User: The target is a bacterial nicotinamidase: MKALLLIDIQNDFIPGGSLAVPEGDLIIPVANQLQPHFDLVVATQDWHPPDHKSFASNHAGKINFEKIDLHGLEQVLWPDHCVQGSRGADFSDALNLNKVEAIFRKGTDREIDSYSGFFDNGHRKTTALADYLLGKQISQVYIMGLAGDFCVYYTAKDALQLEFQTFLVEDGIRSINPAEFEKAKADVLNRGGQVVQSHSLV

The starting design is an 82-residue minibinder: MPTFADLLDPDSPYSIPATLAQYEEFRKKYAPGWSDEVEALWIIWNISQLKFQIKNETDPEEREALEQRLELMEELLEELEQ

Co-folded model of the target and the binder:
């Protein structure tokens, strides 16, 4: 059985948001078109407390996008985004949620960031997404959403490590830095994943 | 959140430079030792923020100031990618 994973299609990650992905809103029609063609549809949601240690604003003298050591992990410091309960953390109003059976919130622990939909960045805590997918008899995961070079990529890596047959839906992905997404796609292919276009799935 | 005045203030860490000379001064003051990766993230982020602000700005003087900054950010990104 095959699942569609909708990664972080939230107001802060599309134009007008605090951490906007260039052209990020253009994937939403793709997300809406694909949902009826899958056995299961789930979404991830960045859901940070306001004092999250990935925010530059929580570190005196730091500016956005600097890197720090955070409990032994290299951490990019982000603009404040997807703060719990804010409009920025809401899914885009354009996204159809009627077929989304479960929502997996991530990045809720103030001490560690969580790019992947499966685990935090240290692989210390799970979101239980893997257990949910296995309980639903899912063997194939199709991943789309925001951003291709971060949460999408890290979700695909974890899906492959967990032995799911893993597909990136390329035209359903937008990236902060397209050059970094090219590297991410190459790594996913090398790990046994695949890259597909949405038109092949309808 | 930075205000519009903060974006235009060359002495603010939230400022967006309008000229190469301002960018070089910003880098020295707030961002010495940036990697190309960090610089790219910062530039791309500002391009996205500026494009949205320009689309919604109705004051011609403020729009022009934003457009000058966008032009510089796009030039910086092109040079960084070479």
């Amino acid at each position: 059985m095959k699942a569609l994973l909708l990664i972080d299609i939230q107001n802060d990650f599309i134009p007008g948001g605090s951490l906007a992905v260039p052209e990020g809103d253009l994937i939403i029609p793709v997300a809406n078109q694909l949902q009826p063609h899958f056995d299961l549809v789930v979404a991830t949601q960045d859901w940070h407390p306001p004092d999250h240690k990935s925010f530059a604003s929580n570190h005196a003298g730091k500016i956005n996008f600097e890197k720090i050591d955070l409990h032994g992990l290299e951490q990019v410091l982000w603009p404040d985004h997807c703060v719990q309960g804010s409009r920025g953390a809401d899914f885009s109003d354009a996204l159809n949620l009627n077929k989304v059976e479960a929502i997996f919130r991530k990045g809720t622990d103030r001490e560690i960031d969580s790019y992947s939909g499966f685990f935090d960045n240290g692989h210390r805590k799970t979101t239980a997404l893997a257990d949910y997918l296995l309980g639903k008899q899912i063997s194939q995961v199709y991943i789309m959403g925001l951003a291709g070079d971060f949460c999408v990529y890290y979700t695909a890596k974890d899906a492959l490590q967990l032995e799911f047959q893993t597909f990136l839906v390329e035209d359903g992905i937008r990236s902060i830095n397209p050059a970094e997404f090219e590297k991410a796609k190459a790594d996913v292919l090398n790990r046994g994943g695949q890259v597909v276009q949405s038109h092949s799935l309808v | 959140m930075p205000t519009f005045a903060d974006l235009l203030d060359p002495d603010s860490p939230y400022s967006i430079p309008a000229t190469l000379a301002q960018y070089e001064e910003f880098r020295k003051k707030y961002a010495p030792g940036w990697s190309d990766e960090v610089e790219a993230l910062w530039i791309i982020w500002n391009i996205s923020q500026l494009k949205f602000q320009i689309k919604n700005e109705t004051d011609p003087e403020e729009r022009e100031a934003l457009e000058q900054r966008l032009e510089l950010m796009e030039e910086l990104l092109e040079e960084l990618e070479q």

How does it sit?

Model: All the structures and binding outcomes here are model outputs, not measurements. The binder lays its third helix across the target's loops and short strands. Its Val38, Leu41, Trp42 and Trp45 gather around target Phe65, with Trp45 also hydrogen-bonding to the target's Ser18 backbone. Binder Ile44 rests on target Pro22, Ile176 and Asn177, and binder Glu37 forms a salt bridge with target Lys67. Off that helix, binder Tyr30 and Trp34 cover target Ile63.

User: What does Pro13Lys/Tyr30Phe do to the binder?

Model: This variant is predicted to bind better and becomes the baseline. Pro13, in a loop, only grazed target Ile63, whereas Lys13 lies against it and hydrogen-bonds to the target's Lys62 backbone. Phe30 touches target Ile63 less than tyrosine did. The lysine's reach is a plausible cause, though the edits aren't separated.

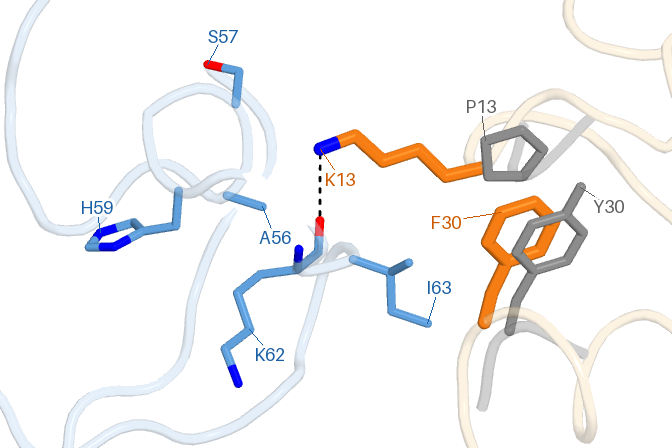
Pro13Lys/Tyr30Phe near target Lys62 and Ile63, with old side chains gray, new ones orange and target residues blue. The close-ups each come from a single predicted structure, whose polar contacts are dashed; the text counts only contacts that most of the models share.

User: And Met1Tyr/Phe26Leu/Phe30Gln?

Model: It ranks lower. Tyr1 meets target Ser18 as methionine did, and Gln30's contact stays faint. But Leu26 loses the phenylalanine's hold on target Ile63, and binder Lys13's hydrogen bond disappears, which suggests this flank loosens.

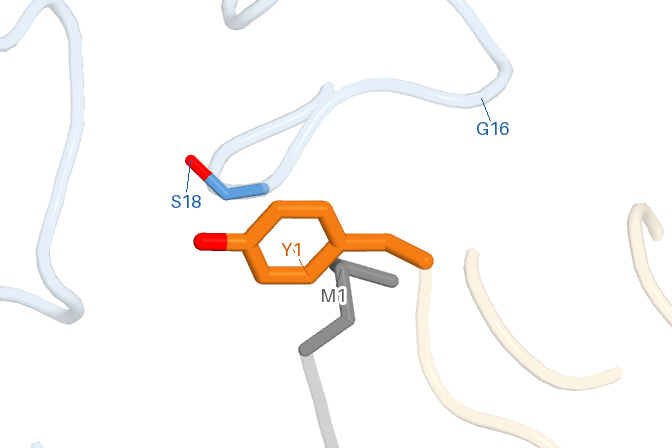
Met1Tyr beside target Gly16 and Ser18, with the old binder laid onto the new pose.

User: What about Ile44His/Trp45Tyr?

Model: Predicted binding is about the same, so the baseline stays. His44 keeps its contacts with target Ile176 and Asn177 and hydrogen-bonds to both, while binder Ser48 bonds to the target's Ala20 backbone. Tyr45 still covers target Leu19, Phe65 and Pro79 but loses the bond to target Ser18. Gains and losses may cancel.

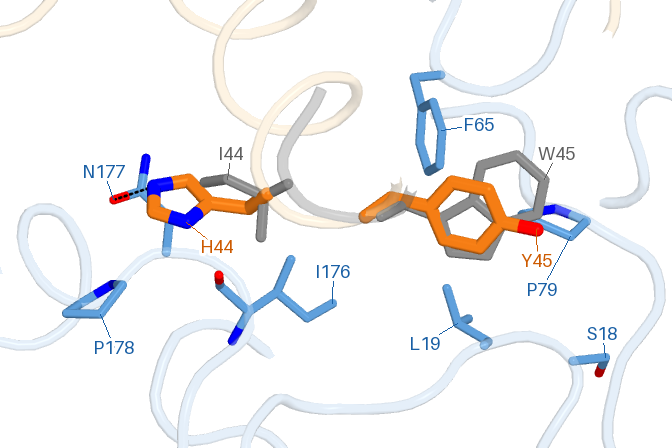
Ile44His/Trp45Tyr among target Ser18, Leu19, Phe65, Ile176 and Asn177.

User: How does Lys13Asn/Phe30Ile fare?

Model: It is expected to be a weaker binder. Ile30 sits more closely on target Ile63, but the short Asn13 only brushes that residue and makes no bond to the target's Lys62 backbone. That loss may outweigh the added packing.

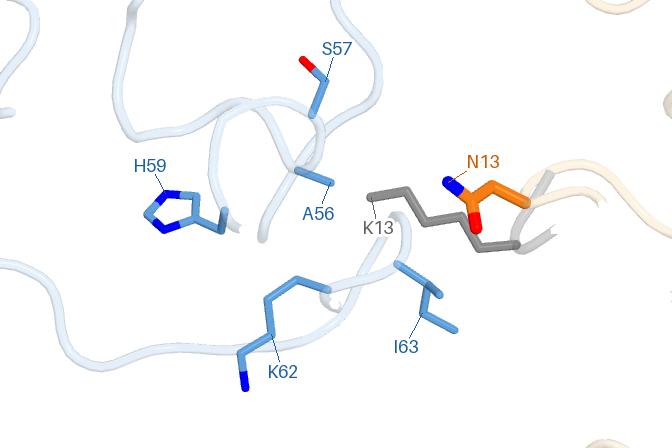
Lys13Asn near target Lys62 and Ile63.

User: And Lys13Gln/Trp34Leu?

Model: This one is predicted to bind worse. Gln13 also misses the backbone bond, and Leu34 makes no lasting contact where tryptophan covered target Ile63. Either edit could be responsible.

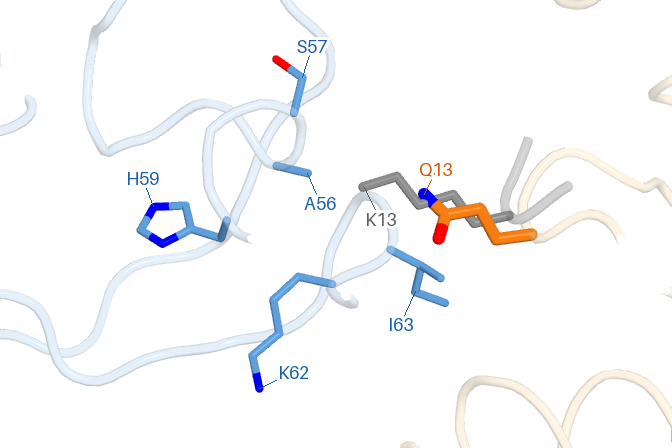
Lys13Gln beside target Lys62 and Ile63.

User: What happens with Glu37Asp/Ser48Thr?

Model: The variant ranks higher, and both edits join the baseline. The shorter Asp37 keeps the salt bridge to target Lys67 without glutamate's close approach to target Glu180, probably easing repulsion. Thr48, with its extra methyl, settles onto target Ala20, which serine only skimmed.

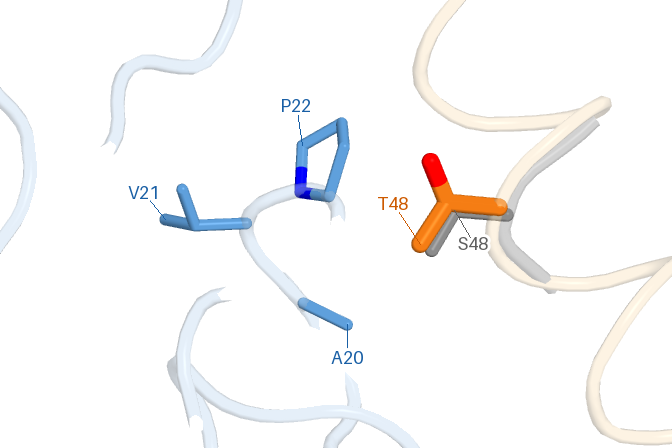
Ser48Thr next to target Ala20, Val21 and Pro22.

User: What of Phe30Val/Leu41Trp/Trp45Val?

Model: It is predicted to bind far worse. Trp41 hydrogen-bonds to target Asp149 but leaves target Phe65, and the small Val45 loses target Pro79 and the bond to target Ser18. Val30 still meets target Ile63, though binder Trp34 no longer does, and binder Gln49 loses its bond to the target's Gly17 backbone. Moving bulk within the hydrophobic center seems to disturb the wider fit.

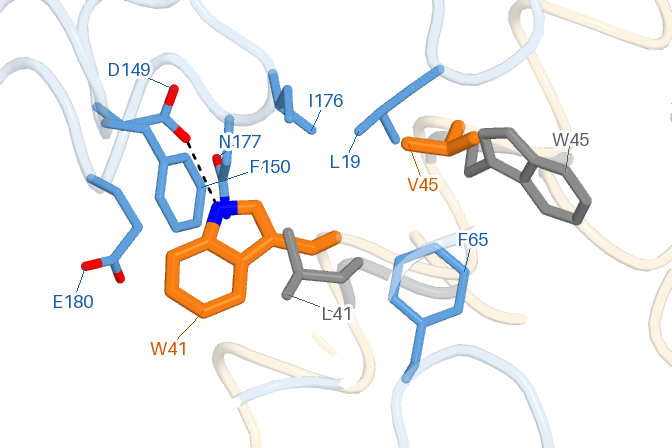
Leu41Trp/Trp45Val among target Leu19, Phe65, Asp149 and Phe150.

User: And Phe30Leu/Gln49Glu?

Model: The model ranks it lower. Glu49 lacks glutamine's amide donor, which may explain why the bond to target Gly17 goes. Leu30 retains little contact with target Ile63, binder Phe26 leaves it, and binder Lys13 loses its hydrogen bond.

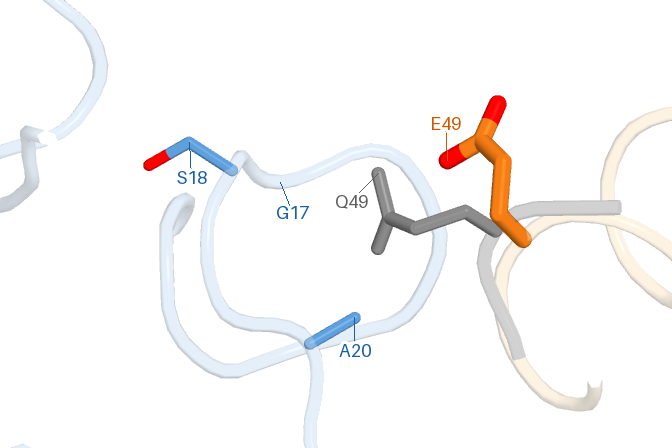
Gln49Glu near target Gly17, Ser18 and Ala20.

User: How about Phe26His/Asp37Trp/Ile44Val?

Model: A much weaker binder is expected. Trp37 lies against target Lys67, Val76 and Phe150, but has no charge to sustain the salt bridge. His26 leaves target Ile63, Val44 leaves target Asn177, and the hydrogen bonds from binder Lys13 and Gln49 vanish. The new bulk apparently cannot repay these losses.

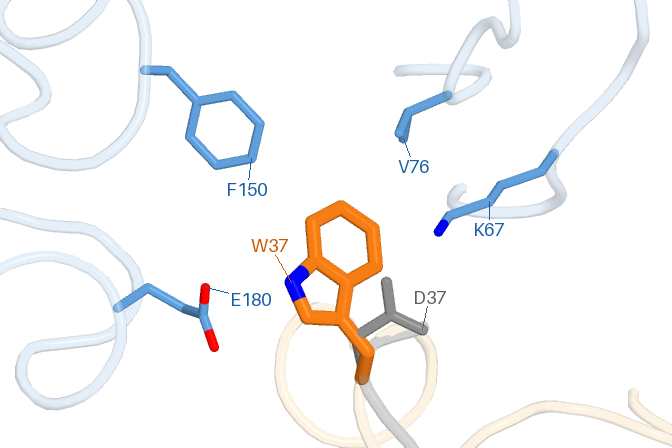
Asp37Trp among target Lys67, Val76, Phe150 and Glu180.

User: What does Ser35Asp/Val38Ser/Ala40Leu do?

Model: It is expected to be a stronger binder, and all three edits enter the baseline. Ser35 had no settled contact, whereas Asp35 gives target Lys67 a second acidic partner. Ser38 gives up valine's contact with that lysine but hydrogen-bonds to the target's Phe65 backbone. Binder Trp34 now meets target Glu66 and bonds to the target's Asn64 backbone, perhaps because serine leaves room for a closer approach. Leu40, like alanine, hardly reaches target Asn177.

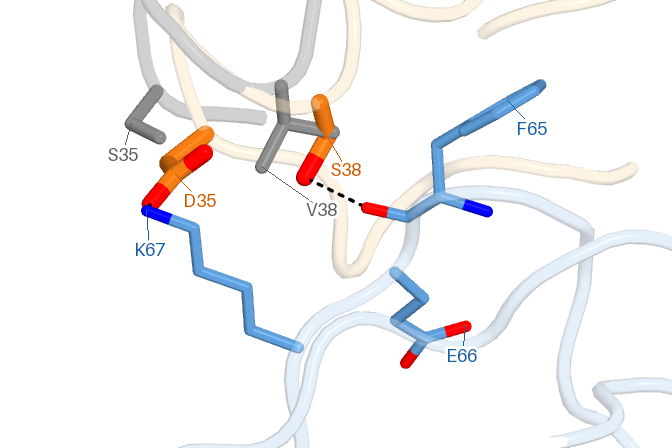
Ser35Asp/Val38Ser along target Phe65, Glu66 and Lys67.

User: And Gly33Asp/Ile44Glu/Thr48Ser?

Model: That ranks far lower. Glu44 largely abandons target Ile176 and Asn177, and a charge probably suits this partly nonpolar patch poorly. Ser48 slackens the contact with target Ala20, Asp33 loses glycine's faint touch on target Glu66, and binder Trp34's hydrogen bond goes.

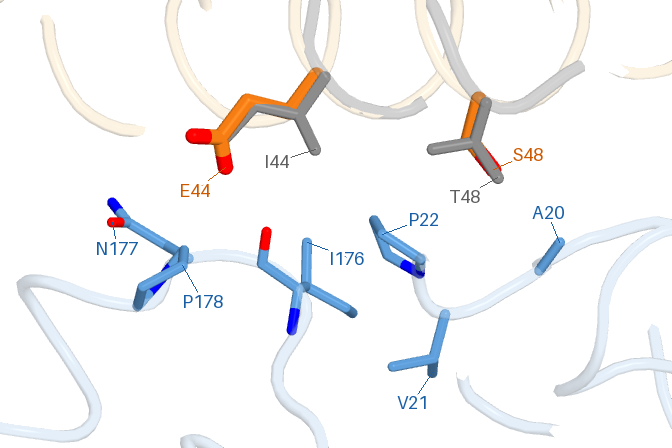
Ile44Glu/Thr48Ser near target Ala20, Pro22, Ile176 and Asn177.

User: What about Asp37Glu/Ser38Val/Thr48Ser?

Model: These returns to starting residues are predicted to bind worse. Glu37 keeps its salt bridge but again nears target Glu180, and Ser48 only skims target Ala20. Val38 has no hydroxyl for the target's Phe65 backbone, and binder Trp34 loses target Asn64 and Glu66.

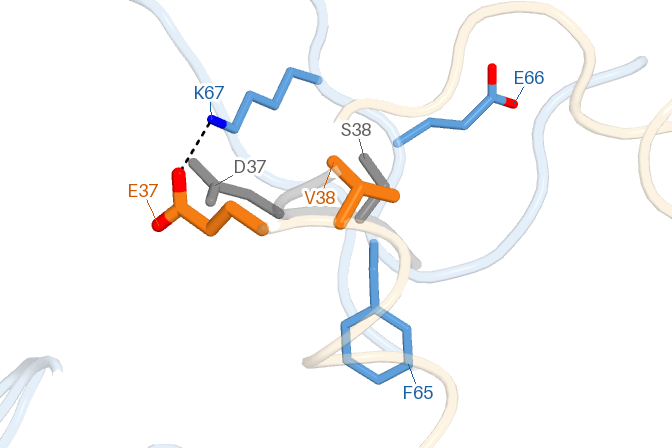
Asp37Glu/Ser38Val beside target Phe65, Glu66 and Lys67.

User: How does Leu7Met/Trp34Phe/Trp45Tyr compare?

Model: It ranks about level, leaving the baseline unchanged. Position 7 has no stable target contact either way. Phe34 still covers target Ile63 and Glu66 without bonding to target Asn64, so that bond looks dispensable. Tyr45 preserves tryptophan's contacts, this time including the bond to target Ser18.

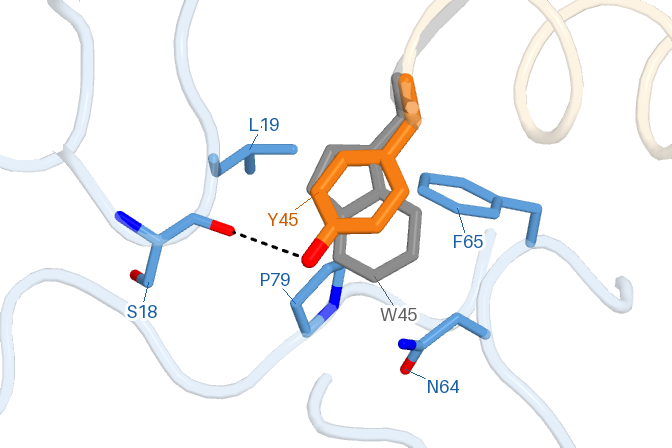
Trp45Tyr among target Ser18, Leu19, Phe65 and Pro79.

User: And Ser38Met/Leu40Tyr/Thr48Trp?

Model: A weaker binder is expected. Tyr40 reaches target Asn177, and Trp48 trades target Ala20 for Pro15, Pro22 and Glu23. Met38 spreads over target Phe65, Glu66 and Lys67 but forfeits serine's hydrogen bond, while binder Trp34 loses target Asn64 and Glu66. The larger side chains may hold the surfaces apart.

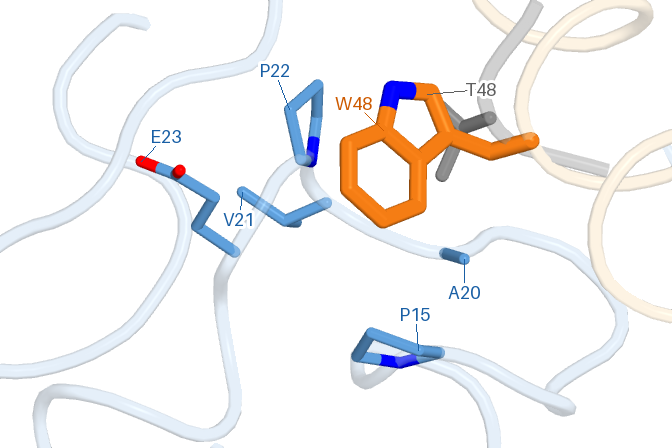
Thr48Trp near target Pro15, Ala20, Pro22 and Glu23.

User: What happens with Asp35Tyr/Ser38Leu?

Model: It is predicted to bind much worse. Tyr35 touches target Lys67 without pairing with its charge, and binder Asp37's salt bridge breaks too. Leu38 meets target Phe65, Lys67 and Val76, but the hydrogen bonds from binder positions 34 and 38 are gone. Leaving the lysine without either acidic partner probably contributes to the drop.

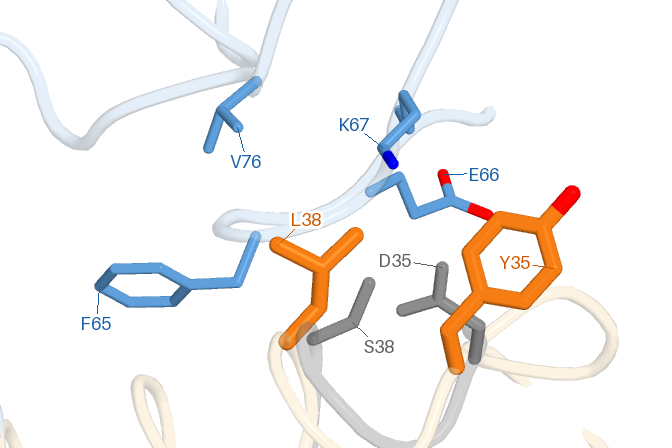
Asp35Tyr/Ser38Leu against target Phe65, Glu66, Lys67 and Val76.

User: Which design is best overall?

Model: The baseline carrying Pro13Lys/Tyr30Phe/Ser35Asp/Glu37Asp/Val38Ser/Ala40Leu/Ser48Thr ranks far higher than the start, with a confidently predicted interface.

Its sequence is: MPTFADLLDPDSKYSIPATLAQYEEFRKKFAPGWDDDSELLWIIWNITQLKFQIKNETDPEEREALEQRLELMEELLEELEQ

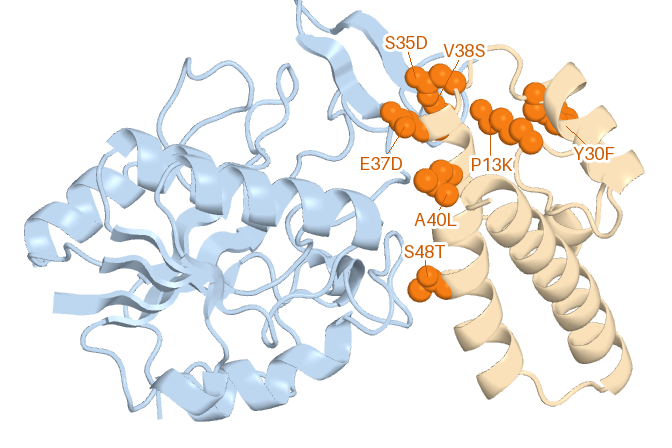
The final complex, with the target pale blue, the binder pale orange and side chains that differ from the start as orange spheres.

User: What does this target want from a binder?

Model: The predictions favor a hydrophobic center on target Phe65, made by binder Leu41, Trp42 and a large aromatic at 45, either tryptophan or tyrosine. Beside it they favor polar partners: aspartates at binder 35 and 37 for target Lys67, and a small serine at 38 for the target's Phe65 backbone.

Around target Ile63, they favor aromatics at binder 26, 30 and 34. Binder Lys13 also features in the higher-ranked designs, though its hydrogen bond isn't among the final contacts. Farther along the third helix, isoleucine or possibly histidine at 44 suits target Ile176 and Asn177, Thr48 suits target Ala20, and Gln49 suits the target's Gly17 backbone.

The predictions disfavor larger nonpolar residues at binder 38, acids at 44 or 49, tryptophan at 41 combined with a small residue at 45, and trading either aspartate for an aromatic. Because the edits came in groups, each single-position preference remains an inference.